Nanobody variants against translation initiation factor IF-1

The target is translation initiation factor IF-1 from Petrotoga mobilis: MAKKDVVVMQGYIIEALPNANFKVKLDNGHEILAHISGRMRKNFIKILPGDRVTVEVSVYDLNKGRIVKREKVNKD

The starting binder is a nanobody (VHH): DVQLVESGGGLVQAGGSLRLSCAASGFTFSDYRMWWGRQAPGKGREWVSDISPKSGKTYYASSVKGRFTISRDNAKNTLYLQMNNLKPEDTALYYCVKIYKGPGGKKQAVWGQGTQVTVSS

Predicted complex (target, then binder):
Amino acid sequence: MAKKDVVVMQGYIIEALPNANFKVKLDNGHEILAHISGRMRKNFIKILPGDRVTVEVSVYDLNKGRIVKREKVNKD
Amino acid sequence: DVQLVESGGGLVQAGGSLRLSCAASGFTFSDYRMWWGRQAPGKGREWVSDISPKSGKTYYASSVKGRFTISRDNAKNTLYLQMNNLKPEDTALYYCVKIYKGPGGKKQAVWGQGTQVTVSS
Repeated sequence: MAKKDVVVMQGYIIEALPNANFKVKLDNGHEILAHISGRMRKNFIKILPGDRVTVEVSVYDLNKGRIVKREKVNKD
Repeated sequence: DVQLVESGGGLVQAGGSLRLSCAASGFTFSDYRMWWGRQAPGKGREWVSDISPKSGKTYYASSVKGRFTISRDNAKNTLYLQMNNLKPEDTALYYCVKIYKGPGGKKQAVWGQGTQVTVSS
């Protein structure tokens, strides 16, 4: 299978921006610009500051990514 | 030519340890941020850890923090990953990664071929 041009990282939402874009602080301390995936948008997944997310980061520009999952918050 | 050659993988029982090495050549090693990445069967590639150029500041994915230690020996052009308390979930092909500035000033990566780590229960 051909390798995707992305690498998976985790981080959390710092700020919501226009047009379904978000500033995300990755676990390596870098802040990137990421957009919500089409699947998440069609499923009405709401993303708020502080949410833990999984991001596909572009290998062609590590400052850009696509949010593909909102991690579940632990109960209580 | 940039070359990244990983070694040290193998089969190990859960709870065991392995030390991965990456021999780097074709660039001034000490000037570049380096990562370890991995790809588990049926999964996409994921970032595991990185280490800044000269200062050696380190960062870890939450799934490995406290168990894995990234380090570098700039005199030997070698990147290391000490993996302790290994779990079956750590089974993956592990890649050495050079982070560099590419065309248009974009931050990009060169990936090695990888070394297989298999953790049995």

Residues are numbered sequentially along each chain, not by an antibody scheme. The site has three main parts. The target strand from Val7 to Met9 pairs with the binder's framework backbone at Arg45 and Trp47. The target turn around Asn28 faces CDR2, and the target loop around Leu62 meets CDR3. All structures and binding effects here are computed estimates that experiments would have to confirm.

The first variant, R33E/K107L, changes binder Arg33 in CDR1, which has no steady contact, and Lys107 in CDR3, which lies against target Leu62 and shares a backbone hydrogen bond with it. With this pair, the binder is predicted to hold the target more firmly, and the variant becomes the incumbent, the design on which further substitutions are made. Glu33 hydrogen-bonds to target His30 and rests against it, while Leu107 keeps both Leu62 contacts. Either removing positive charge or putting a nonpolar side chain beside Leu62 could contribute.

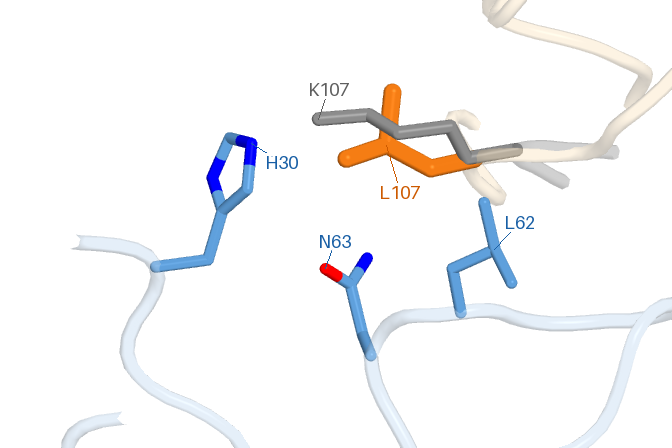
K107L beside target His30, Leu62 and Asn63, with the old side chain in gray, the new one in orange and target residues in blue. In every panel, a dashed line is a polar contact in that particular model; the text counts only contacts that most of the models share.

I99V shortens a CDR3 side chain that sits against target Leu62. When it comes to this substitution, modelled binding gets worse, and Ile99 stays. Valine still reaches Leu62, and binder Trp35 picks up target Met9, so the contacts offer no clear explanation. One carbon fewer may simply make a looser fit.

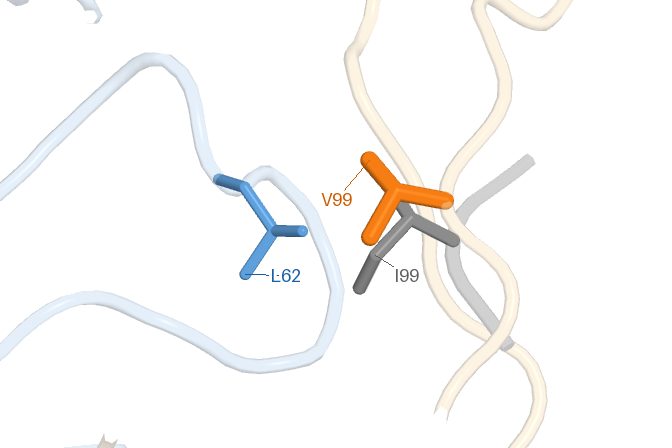
I99V beside target Leu62.

Q108P replaces binder Gln108 in CDR3, which hydrogen-bonds to the backbone of target Tyr60. It is predicted to strongly disfavor complex formation and is dropped. Pro108 makes no lasting contact, binder Lys106 leaves target Asp61, and binder Leu107 loses its backbone bond to Leu62. Proline restricts the backbone, so it probably distorts this whole stretch of CDR3.

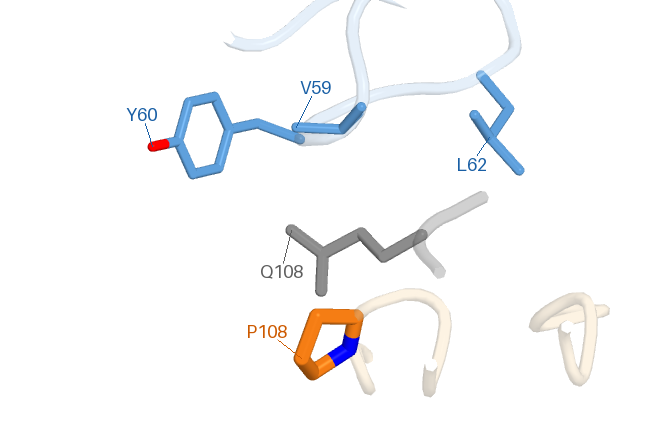
Q108P with target Val59, Tyr60 and Leu62.

W35Y exchanges the CDR1 tryptophan, which touches target Val7 and Leu62, for a smaller aromatic residue. With W35Y, the binder is expected to hold the target far less firmly, and the incumbent stands. Tyr35 has no stable partner on the target. The broad indole probably bridges the strand and the loop in a way that a single ring cannot.

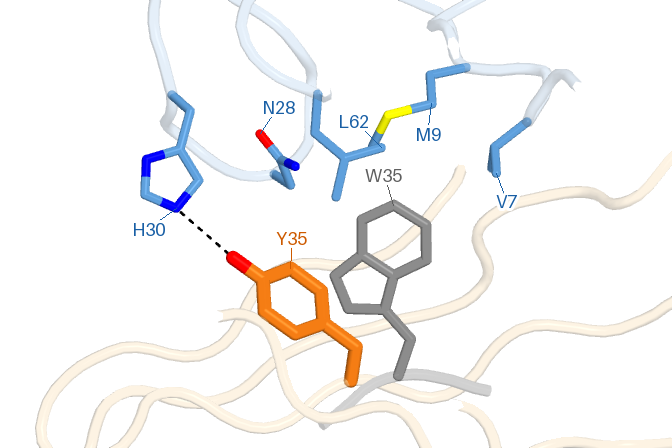
W35Y among target Val7, Met9, Asn28, His30 and Leu62.

Q108I/A109E alters two CDR3 neighbors: Gln108, bonded to the backbone of target Tyr60, and Ala109, which only grazes target Val59 and Leu62. Here, computed binding gets much worse, and neither substitution is kept. The variant cannot be placed reliably on the target, so its contacts are unknown. A carboxylate beside two nonpolar residues could be costly, though the branched isoleucine may also matter.

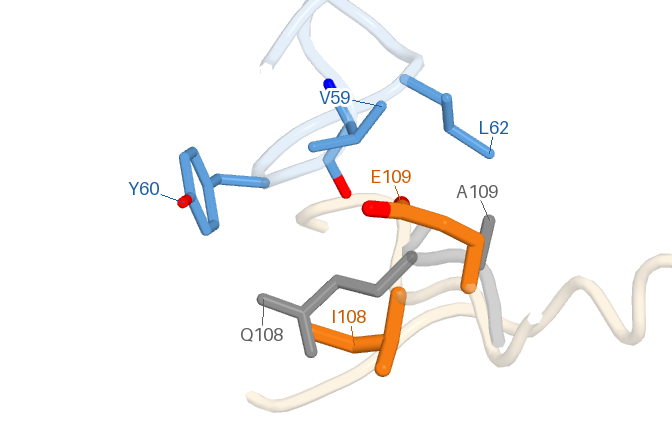
Q108I/A109E laid onto the earlier design's pose, with target Val59, Tyr60 and Leu62.

K106N/A109F replaces binder Lys106, which leans on target Asp61, along with the lightly engaged Ala109. By prediction, the pair heavily disfavors complex formation, and it is set aside. Asn106 still meets Asp61, and Phe109 reaches target Val7, Val59 and Leu62. However, binder Trp35 trades Val7 for Met9, and binder Ile99 loses Leu62. The phenyl ring may crowd out existing packing, but its effect cannot be separated from the loss of the lysine's charge.

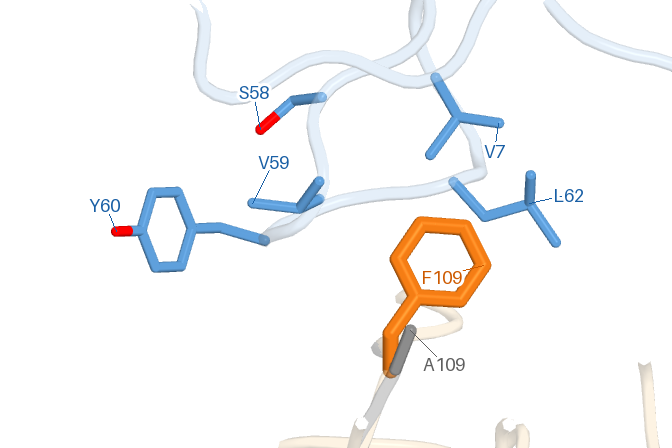
A109F with target Val7, Ser58, Val59, Tyr60 and Leu62.

W35Y/Q108T changes both the binder tryptophan that spans target Val7 and Leu62 and the glutamine that bonds to target Tyr60. With these substitutions, the binder's predicted hold is far weaker, and the incumbent remains. No dependable bound arrangement emerges. W35Y is already very costly alone, so the result says little about threonine at position 108.

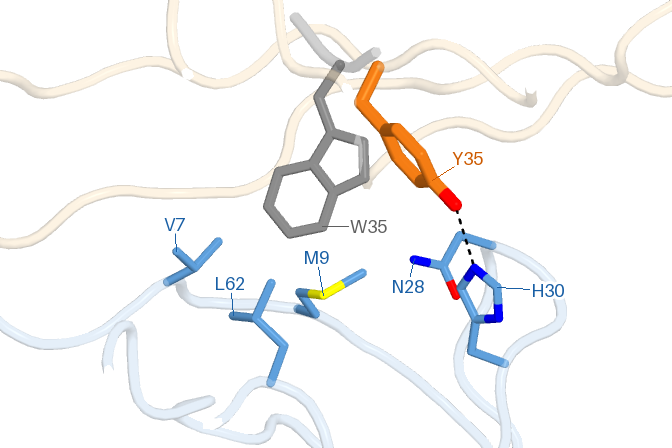
W35Y with target Val7, Met9, Asn28, His30 and Leu62.

E33Q removes the charge from binder Glu33, which both hydrogen-bonds to target His30 and lies against it. For this variant, modelled binding gets worse, so Glu33 is retained. Gln33 preserves the hydrogen bond but not the packing. The amide may sit less comfortably beside the histidine, although the contacts alone do not establish the cause.

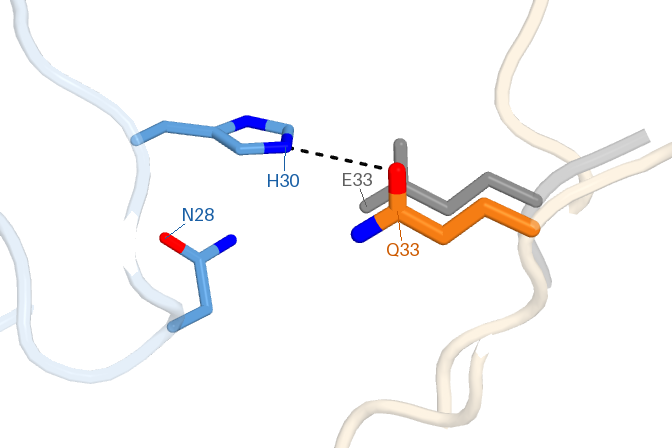
E33Q near target Asn28 and His30.

Y59L/K106R replaces Tyr59 in CDR2, which covers target Asn28, and Lys106 in CDR3, next to target Asp61. The combination is expected to work strongly against complex formation and is not carried forward. Leu59 still touches Asn28, but binder Asp50 loses its hydrogen bond to that residue. Arg106 forms a salt bridge with Asp61 while also approaching the positive charge of target Lys64, and binder Leu107 gains a backbone bond to target Asn63. Repulsion, a disturbed Asn28 site or both may outweigh the new bonds.

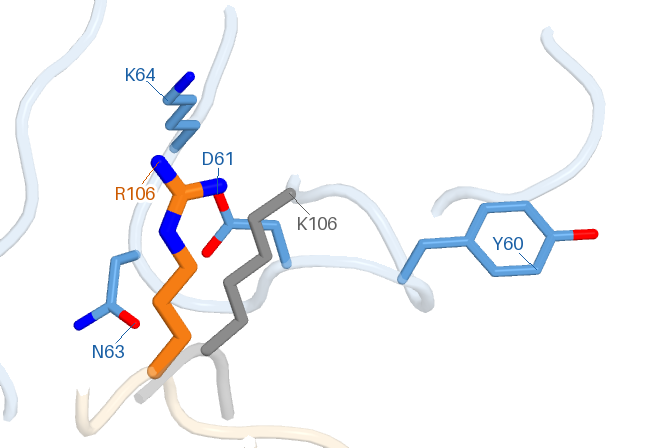
K106R with target Tyr60, Asp61, Asn63 and Lys64.

Y59V/K106S puts smaller residues at the same two binder positions, opposite target Asn28 and Asp61. In this case, predicted binding gets worse, and the incumbent is unchanged. Val59 and Ser106 each keep their partner, so no missing contact accounts for the result. The smaller side chains plausibly cover less of the target's surface.

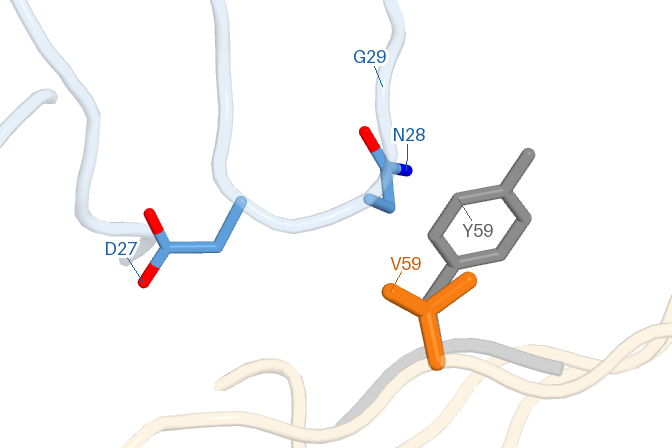
Y59V beside target Asp27, Asn28 and Gly29.

E33S trims the binder glutamate that engages target His30 to a serine. The substitution is predicted to leave complex formation about where it was, and the incumbent keeps Glu33. Ser33 makes no steady contact, but in the binder's framework Glu46 now touches target Val8 and Ser62 bonds to target Arg52, which may compensate. Since serine is tolerated and glutamine is not, a hydrogen bond from position 33 to His30 seems neither necessary nor sufficient.

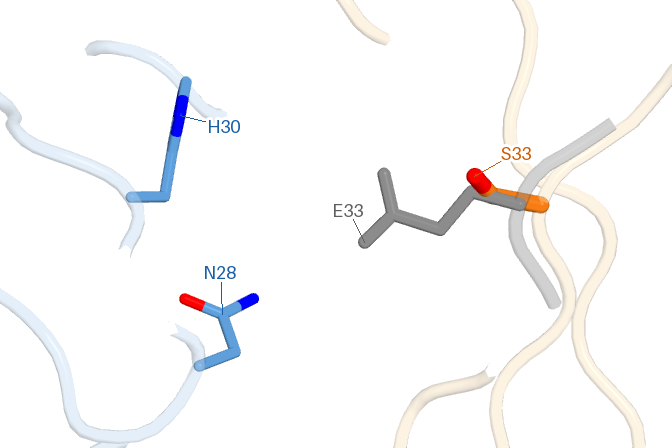
E33S near target Asn28 and His30.

S52K lengthens binder Ser52, a CDR2 residue with no regular contact on the target. With S52K, the binder is computed to hold the target more firmly, and this variant becomes the incumbent. Lys52 hydrogen-bonds to target His30 and to the backbone of target Asn28. Its long, flexible side chain probably carries a donor across a gap that serine cannot span.

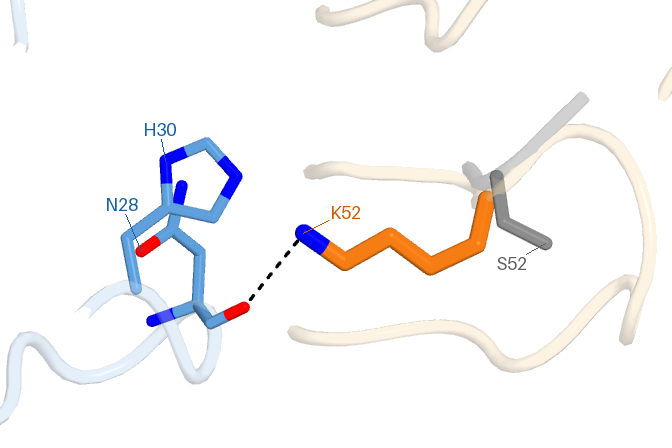
S52K with target Asn28 and His30.

D50L/Y59N changes two CDR2 residues that lie against target Asn28, with Asp50 also hydrogen-bonding to it. When it comes to this pair, expected binding gets far worse, and both substitutions are discarded. Leu50 and Asn59 still touch Asn28, but the hydrogen bond from position 50 is gone, as is the one from binder Lys52 to the Asn28 backbone. This polar turn may be poorly served by leucine, by the loss of the aromatic ring or by both.

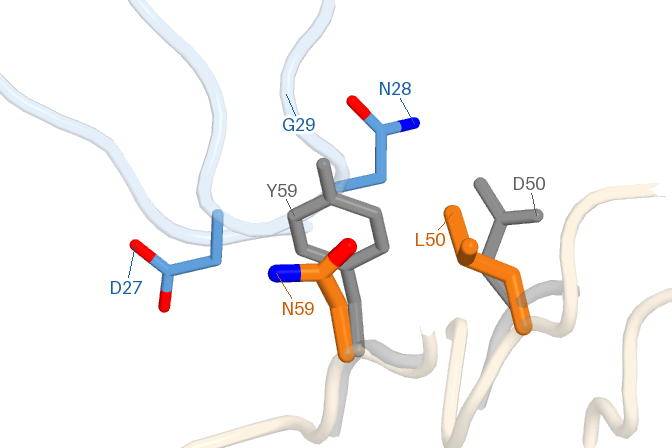
D50L/Y59N beside target Asp27, Asn28 and Gly29.

W35H/L107T replaces binder Trp35, in contact with target Val7 and Leu62, and binder Leu107, which packs against Leu62 and pairs with its backbone. In the model, this sharply disfavors complex formation, so the incumbent stays. His35 merely brushes target Asn28, whereas Thr107 retains both Leu62 contacts. Binder Asp50 and Lys52 each lose a contact with Asn28, and Ile99 parts from Leu62. Losing the indole is a likely cause, given W35Y, but threonine may share the blame.

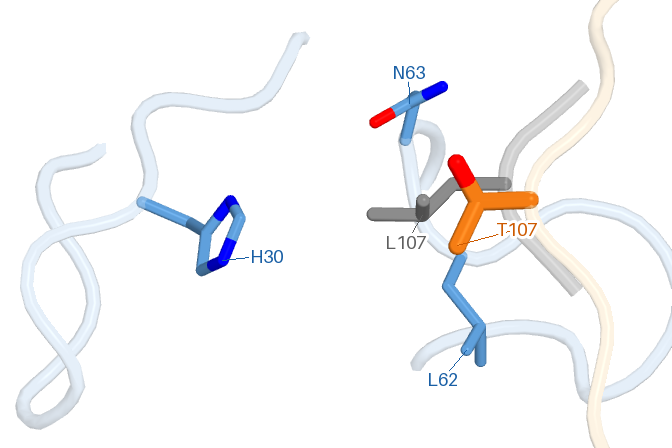
L107T with target His30, Leu62 and Asn63.

D50N/Q108L neutralizes binder Asp50, which bonds to target Asn28, and makes a leucine of Gln108, which bonds to the backbone of target Tyr60. With both in place, the binder is predicted to hold the target more firmly, and the variant takes over as incumbent. Asn50 bonds to the Asn28 backbone, while Leu108 only skims Tyr60 and Leu62. Binder Glu33, Trp35 and Tyr59 gain packing against target His30, Met9 and Gly29 respectively, although Lys52 loses its Asn28 bond and Ile99 leaves Leu62. Unlike aspartate, asparagine can donate a hydrogen bond, which may suit the turn, but neither substitution is tested alone.

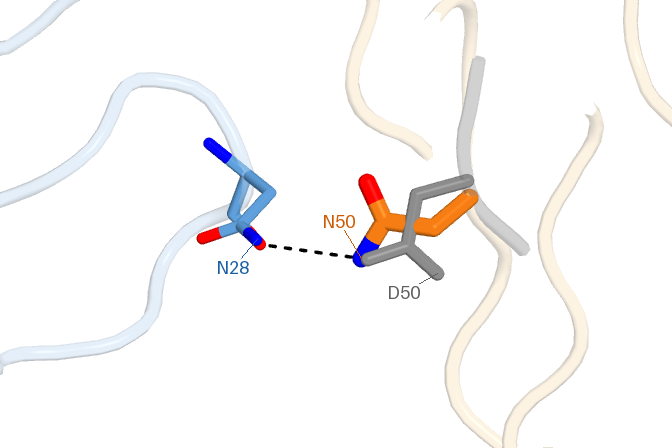
D50N beside target Asn28.

Y59F/L107Y removes the hydroxyl from binder Tyr59, which now lies across target Asp27, Asn28 and Gly29. It also enlarges binder Leu107, which touches target Leu62 and makes backbone bonds to Asp61 and Leu62. For this pair, computed binding gets worse, and the incumbent is kept. Phe59 covers the same residues, while Tyr107 spreads onto target His30 and Asn63 but loses the Asp61 bond. The larger ring may shift CDR3, or the hydroxyl at position 59 may matter in a way the contacts do not show.

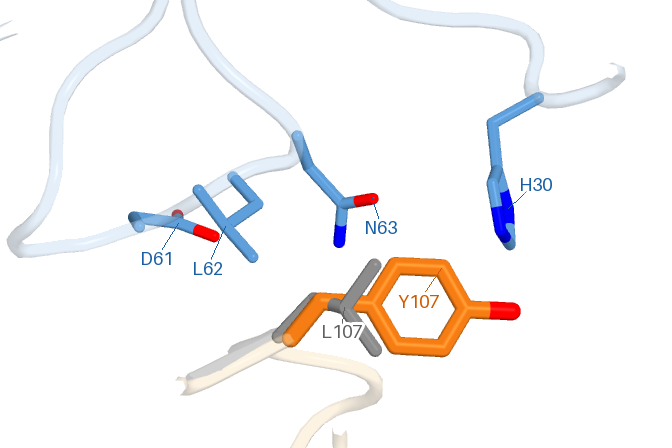
L107Y with target His30, Asp61, Leu62 and Asn63.

The best design overall carries R33E/D50N/S52K/K107L/Q108L, has a confidently modelled interface and is predicted to bind far better than the start: DVQLVESGGGLVQAGGSLRLSCAASGFTFSDYEMWWGRQAPGKGREWVSNIKPKSGKTYYASSVKGRFTISRDNAKNTLYLQMNNLKPEDTALYYCVKIYKGPGGKLLAVWGQGTQVTVSS

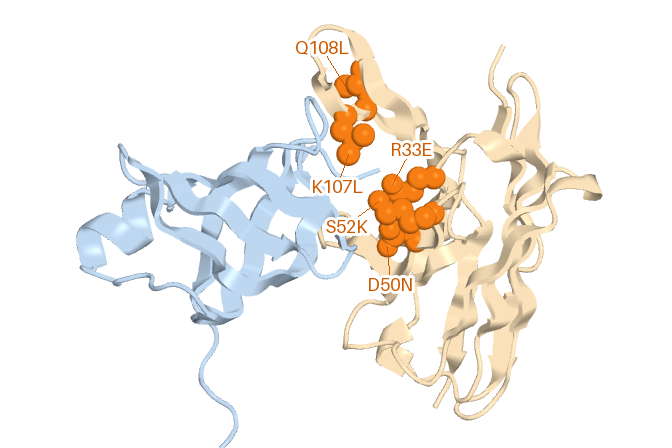
The whole final complex, with the target in pale blue, the binder in pale orange and the side chains that differ from the start as orange spheres.

The predictions favor a binder that pairs its framework backbone at Arg45 and Trp47 with target Val8 and keeps a tryptophan at position 35, between that strand and target Leu62. Every variant with a smaller ring there fares much worse. Facing the target's turn from Asp27 to His30, they favor a long hydrogen-bond donor such as lysine at 52, and the best combinations have a polar residue at 50 and tyrosine at 59, though those two positions are only varied in pairs. Binder position 33 accepts glutamate or serine more readily than glutamine.

In CDR3, the predictions favor isoleucine over valine at 99, along with a stretch of Lys106, Leu107, Leu108 and Ala109 that preserves the backbone pairing with target Leu62. The hydrogen bond to target Tyr60 appears dispensable. They argue against proline at 108 and, less certainly, against bulky or charged residues at 109. Added contacts are no guarantee at this site, since variants that gain a salt bridge or broader aromatic packing while disturbing existing contacts are predicted to bind less well.